Client: The target is catechol 2,3-dioxygenase from Actinomycetes: MAQIRLHHVNVTSEDMHALNEFYSKALGLEQIPSPAMIATTSSGESDGDAEWEDGATFFSAGDPENLQIHATRRQPYLALKEGHTVNPLIGGHFAFRTDNIQEVMEQLRANDIPFDDWGIWSVKGWYQIFFTDPAGNMIEIHQVMDDQA

The starting binder is: NEIEELIRELKRMAKQIRRAIRKTDDPELKERLRELLIQVRPLEDFAYLLSDGDSRDFGFFAV

Predicted starting complex, target first:
Amino acid sequence: MAQIRLHHVNVTSEDMHALNEFYSKALGLEQIPSPAMIATTSSGESDGDAEWEDGATFFSAGDPENLQIHATRRQPYLALKEGHTVNPLIGGHFAFRTDNIQEVMEQLRANDIPFDDWGIWSVKGWYQIFFTDPAGNMIEIHQVMDDQA
Amino acid sequence: NEIEELIRELKRMAKQIRRAIRKTDDPELKERLRELLIQVRPLEDFAYLLSDGDSRDFGFFAV
């Protein structure tokens, strides 16, 4: 049976400065480095101040590798543009990590639970799926795929 | 195409606003510049929806 463990909570805002000030200064969470992303060069070279004001930031929530807060700018049209039904960047989501995403997907199908299969699209090596629980709470499950050359 | 070029222009504008925030020492002006940044990003998001381009061409999407 695949292991499933909480890995991060994603929170979103239109005002990234305020959100980052809250988690960093009001709650005192340590900012951690961004994982390697697939994204193209969209704004030239990154600097930390640009991410604080307008980008994505990552915080440790007790275990910097395995329990994190991901603070991201809201992207209201992402799912519609990509042809998916669940938008992970509109209201945030809970994210779990597994060692066997294929088995998780098989189990969801066996239980008639619909999900969006996004594959590896955002964080390098992360195979991600998104769906909702019966109450409509947004869920990510991902596997870090280790077939990097 | 024309929408993709406008998206690039909106990204440049956002970058200029972020640079202005960093350079000013006046906290009230910083906050007004942040309000301006918040208004610019929805324009880019909507233009992205209208474009024919792939999402990977226009954004850096952390989840």

Consultant: All structures and binding effects here are computed and would need experimental confirmation.

Client: Quick sanity check on I38M/S55E/A62M in the binder: gain, loss, or wash?

Consultant: A predicted loss, so the starting design stays the parent. In the binder's tail loop, S55 hydrogen-bonds to target E82, and glutamate swaps that bond for like charges side by side. That may outweigh M62's new packing against target M37, A56 and F58. M38 keeps isoleucine's partners.

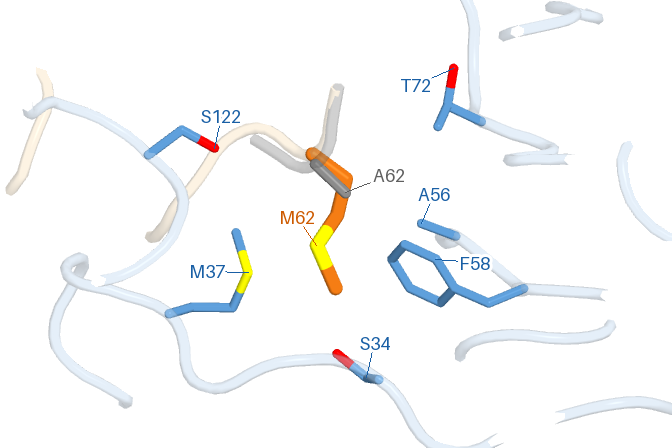
A62M near target M37, A56 and F58, with the old side chain gray, the new one orange and target residues blue. Dashes in these pictures mark polar contacts in a single prediction; the text goes by what most predictions agree on, which may be fewer bonds.

Client: How would P27E/P42R/Y48W change the interaction with the target?

Consultant: It is predicted to strengthen it, making this variant the parent. All three replacements lie in the second helix. R42 forms a salt bridge with target E14, where proline had no lasting contact. Y48 rested against target K81; the larger tryptophan also reaches L78 and adds a backbone hydrogen bond to K81. E27 stays off the interface, though removing prolines may steady the helix.

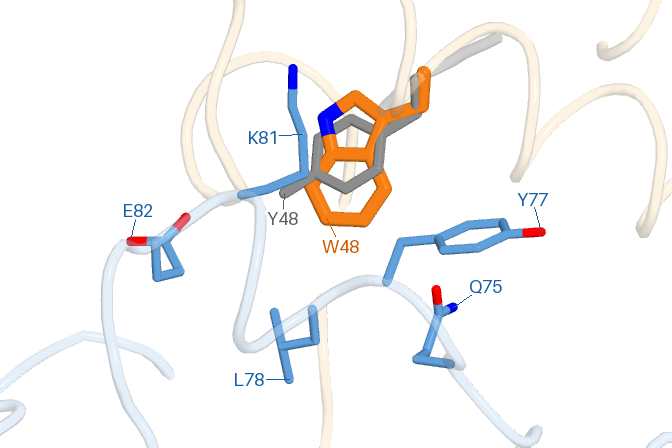
Y48W beside target L78 and K81.

Client: Would D57E/F60Y/A62V leave the binder binding any differently from the parent?

Consultant: Yes, more strongly in the prediction, and all three carry forward. A62 only grazed the target, whereas valine nestles among its hydrophobic L89, W118, W121 and F130, with backbone hydrogen bonds to S122 and Q128. That plausibly drives the gain, but position 60 also shifts from target M37 to Q75 and L78. E57 loses a backbone hydrogen bond to target T41.

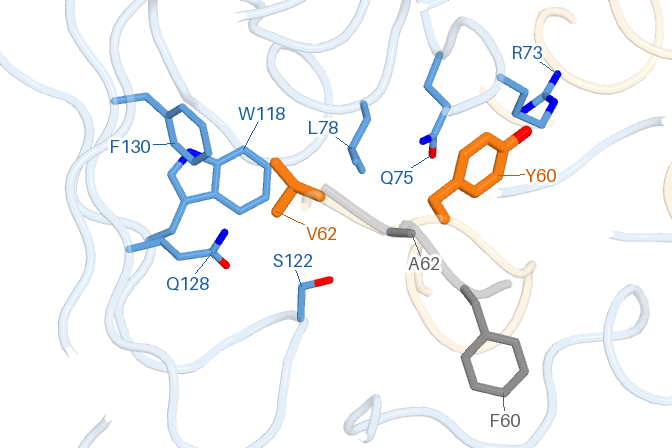
A62V and F60Y among target Q75, L78, W118 and F130, with the old binder laid onto the new pose.

Client: Quick check on R22K/F46L/F61L: gain, loss, or wash?

Consultant: A computed wash, so the parent stays. K22 gives up arginine's salt bridge to target D47, and L46 still meets target Y77. L61 keeps a backbone hydrogen bond to target Q75 but loses the ring's packing against M37, A56 and T72. Those lost contacts seem dispensable here.

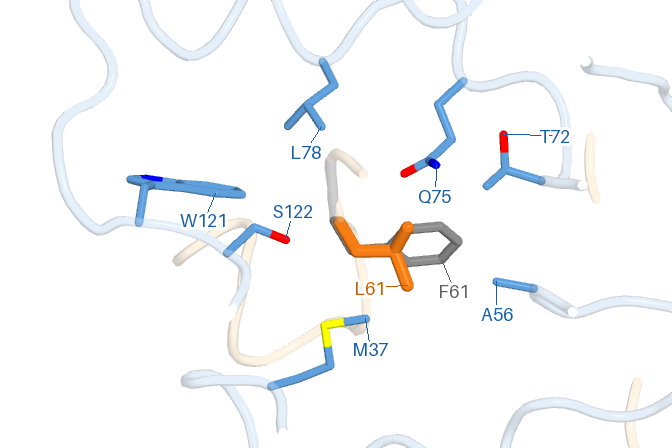
F61L near target M37, A56, T72 and Q75.

Client: How would I38Y/R41D/D45W change the interaction?

Consultant: It would weaken it greatly, by prediction. In the parent's second helix, R41 pairs with target D54 and D45 with target R73. The variant breaks both salt bridges, and D41's new one to R73 apparently cannot compensate. W45 lies against target P76 and Y77 but offers no charge, while Y38 loses touch with target D15.

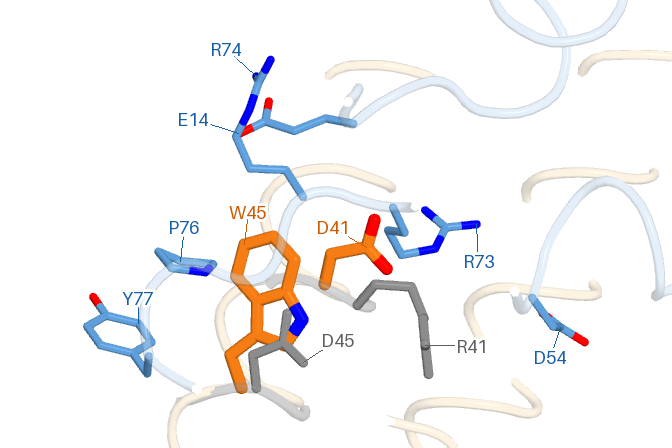
D45W and R41D beside target D54, R73, P76 and Y77.

Client: Would R18Y/R56F/F61T make the binder bind any differently?

Consultant: Yes, more weakly in the model. On the first helix, Y18 makes hydrogen bonds but forfeits arginine's salt bridges to target D47 and D54, and this acidic patch probably prefers a positive charge. F56 loses a hydrogen bond to the backbone of target W121. T61 sheds the ring's packing, though the leucine variant suggests that matters little.

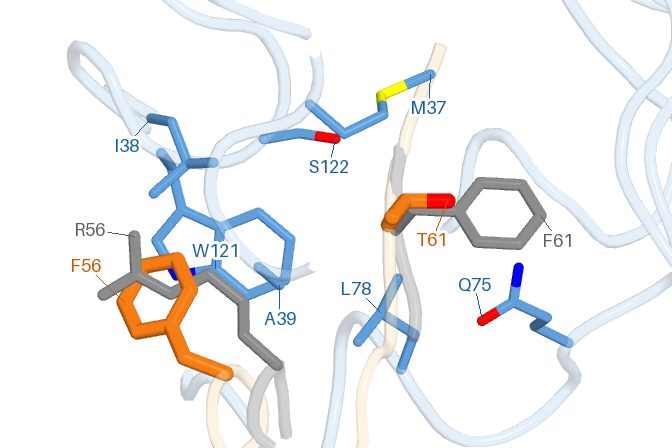
F61T and R56F near target M37, A39, Q75 and W121.

Client: Is I21V/R41Y/Y60W a gain, a loss, or a wash?

Consultant: A predicted loss. Y41 still lies against target D54 and R73 and hydrogen-bonds to the E53 backbone, but the salt bridge to D54 is gone, a plausible cause. W60 adds target R73 to tyrosine's contacts, and position 21 hardly reaches the target either way.

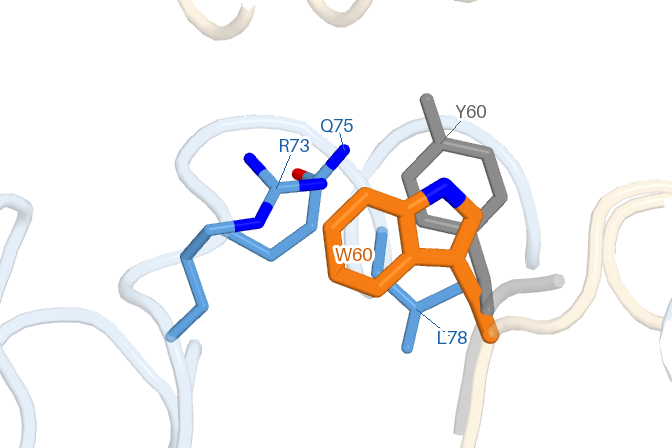
Y60W beside target R73, Q75 and L78.

Client: How would I38F/D45N/L49Y affect the interaction?

Consultant: It is predicted to weaken it severely, with no reliable binding arrangement from which to read new contacts. Asparagine removes the charge that pairs D45 with target R73. Larger rings also replace I38, beside target E14 and D15, and L49, beside target Y77 and K81. The blame cannot be apportioned.

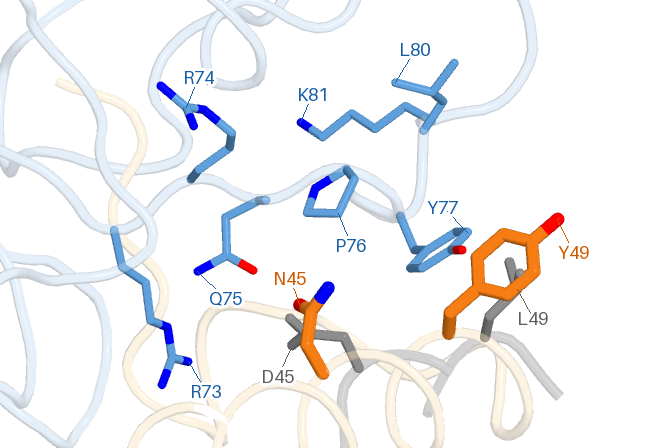
D45N and L49Y near target R73, Y77 and K81.

Client: Would D45V/V62Q/V63N leave binding any different?

Consultant: Yes, far weaker by prediction, and again the binder's placement is uncertain. Valine cannot keep D45's salt bridge. Polar amides also replace the terminal valines, which occupy largely hydrophobic sites: V62 by target W118 and F130, V63 by target M37 and F58. Either loss could matter.

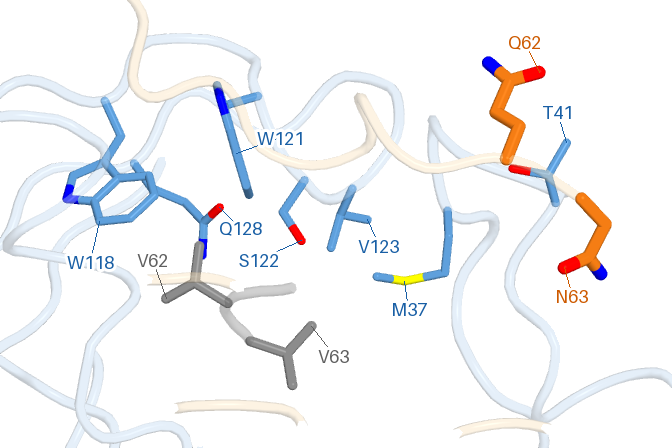
V63N and V62Q near target M37, W118 and W121, with the variant laid onto the parent's pose.

Client: Quick check on R42L/Y60L/V63Q: gain, loss, or wash?

Consultant: A large predicted loss. L42 drops the salt bridge to target E14, and L60 loses tyrosine's close fit against target Q75 and L78. Q63 makes a backbone hydrogen bond to target S122 but abandons valine's site by M37, F58 and H70. Both helix and tail appear to loosen their hold.

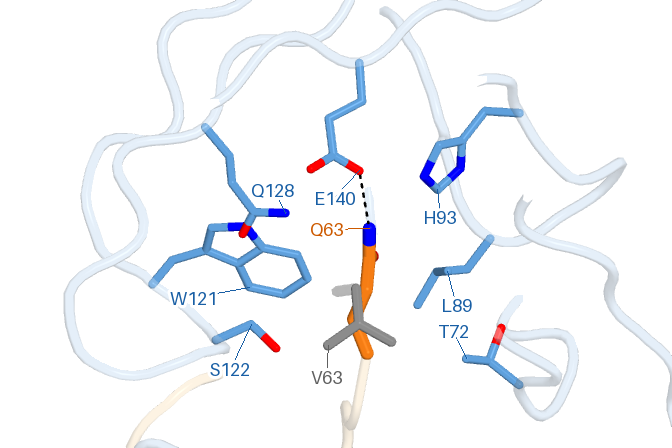
V63Q near target H93, W121 and S122.

Client: How would I38V/D52Y/F61W change the interaction?

Consultant: It would weaken it sharply in the model, which finds no dependable placement. V38 shortens a side chain touching target E14 and D15, and Y52 replaces a loop residue that only brushes target K81. Tryptophan might crowd F61's space between target M37 and T72, but that is conjecture.

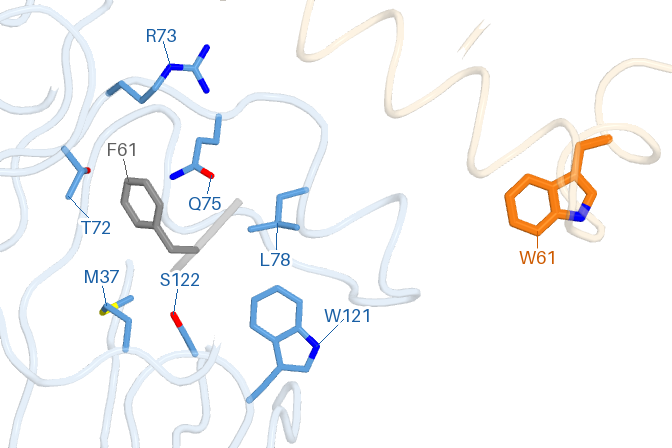
F61W near target M37, T72 and Q75, with the variant laid onto the parent's pose.

Client: Would L49Y/S55P/F61T bind any differently from the parent?

Consultant: Yes, more strongly by prediction, so it becomes the parent. P55 trades serine's hydrogen bond for packing against target L78 and E82, keeps W121, and may stiffen the loop. Y49 stays against target Y77 and adds a backbone hydrogen bond to K81. T61 retains only target M37, while binder R56 gains a backbone hydrogen bond with target T40. L49Y and F61T each appeared in a losing variant, so their worth may depend on accompanying replacements.

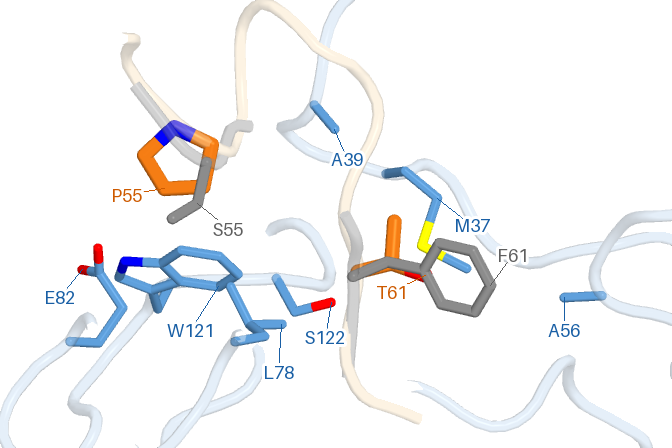
F61T and S55P near target M37, L78, E82 and W121.

Client: Gain, loss, or wash for F46Y/Y49F/V62A?

Consultant: A large computed loss. Both aromatic replacements keep their hold on target Y77. A62, however, leaves the pocket of target L89, W118, W121 and F130 for M37 and F58, losing its backbone hydrogen bonds to S122 and Q128. Emptying that pocket is the likeliest cause.

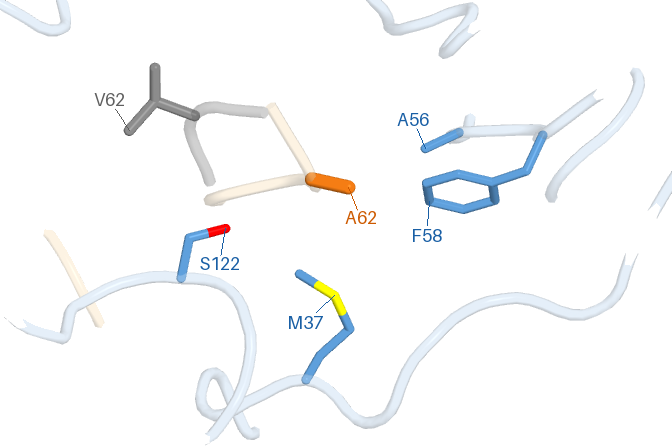
V62A near target M37, A56 and F58, with the old binder laid onto the new pose.

Client: How would L43A/W48F/T61F change the interaction?

Consultant: It is expected to weaken it. F48 keeps tryptophan's neighbors but loses the backbone hydrogen bond to target K81. F61 adds contact with target A56, apparently too little to compensate. Position 43 has no lasting target contact, so any effect there is probably indirect.

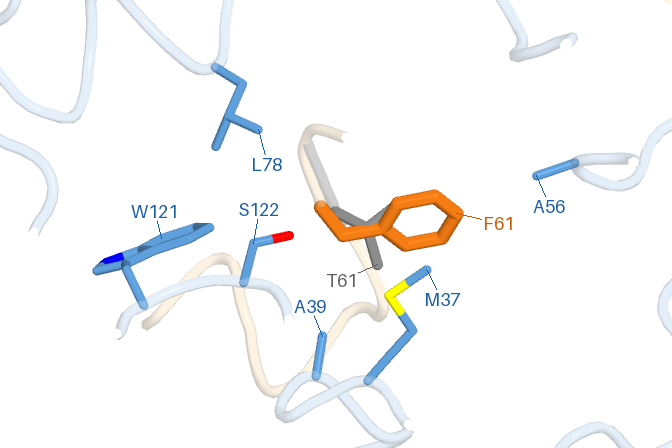
T61F beside target M37 and A56.

Client: Would R41H/D45S/L50K leave the binder binding any differently?

Consultant: Yes, more weakly in the prediction. H41 hydrogen-bonds to target D54 and R73, but the salt bridges from positions 41 and 45 both vanish, as does D45's hydrogen bond to target Q75. Neutral polar groups seem poor substitutes here. Position 50 only skims target K81, before and after.

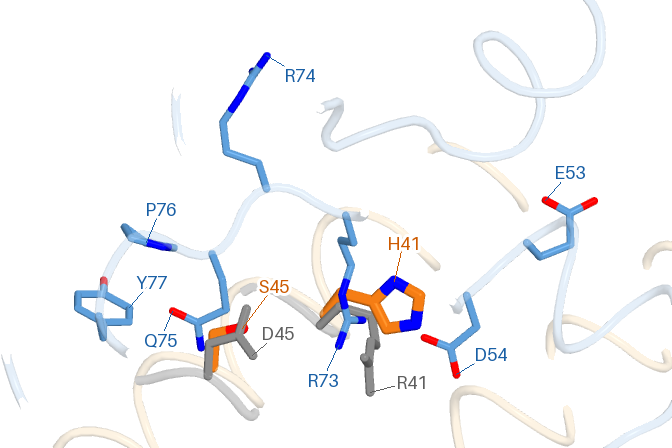
R41H and D45S beside target D54, R73 and Q75.

Client: Quick check on E57M/Y60T/V62L: gain, loss, or wash?

Consultant: A predicted loss. L62 keeps valine's contacts and adds target L78 and P88, so extra contact alone is no guarantee. T60 gains target W121 but loses Q75, and M57 remains peripheral. Binder R56 also loses its backbone hydrogen bond with target T40, hinting at a less favorable loop arrangement.

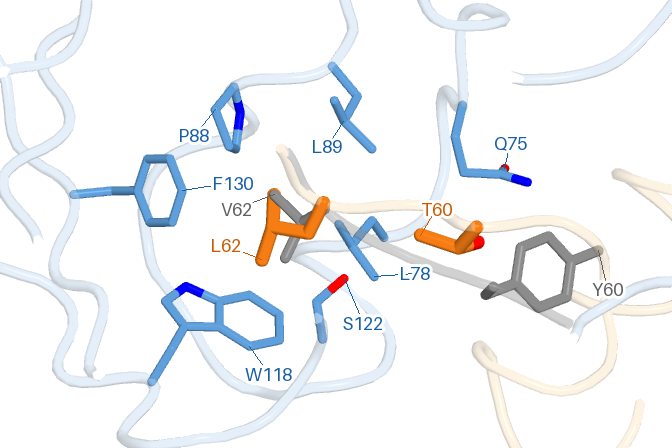
V62L and Y60T among target Q75, L78, P88, L89 and F130.

Client: Which design is best overall?

Consultant: The one carrying P27E/P42R/Y48W/L49Y/S55P/D57E/F60Y/F61T/A62V, predicted to bind far better than the start, with a confidently modelled interface: NEIEELIRELKRMAKQIRRAIRKTDDEELKERLRELLIQVRRLEDFAWYLSDGDPREFGYTVV

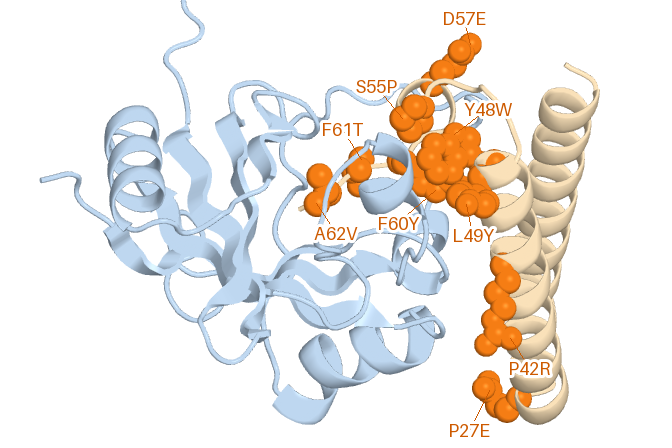
The final complex, with the target pale blue, the binder pale orange and side chains that differ from the start as orange spheres.

Client: What does this target want from a binder?

Consultant: The predictions favor complementary charges along the helices: R18 facing target D47 and D54, R34 facing E53, R41 facing D54, R42 facing E14, and D45 facing R73. They favor aromatic W48 and Y49 by target Y77 and K81. In the tail, they favor P55 against target L78 and W121, R56 along target I38 to T40, Y60 by target Q75 and L78, and compact hydrophobic valines at 62 and 63. Position 61 needs no ring.

They disfavor losing the charges at binder positions 18, 41 and 45, putting an acid beside target E82, shrinking V62, or making the terminal valines polar. Since replacements always come in groups, each of these preferences remains an inference.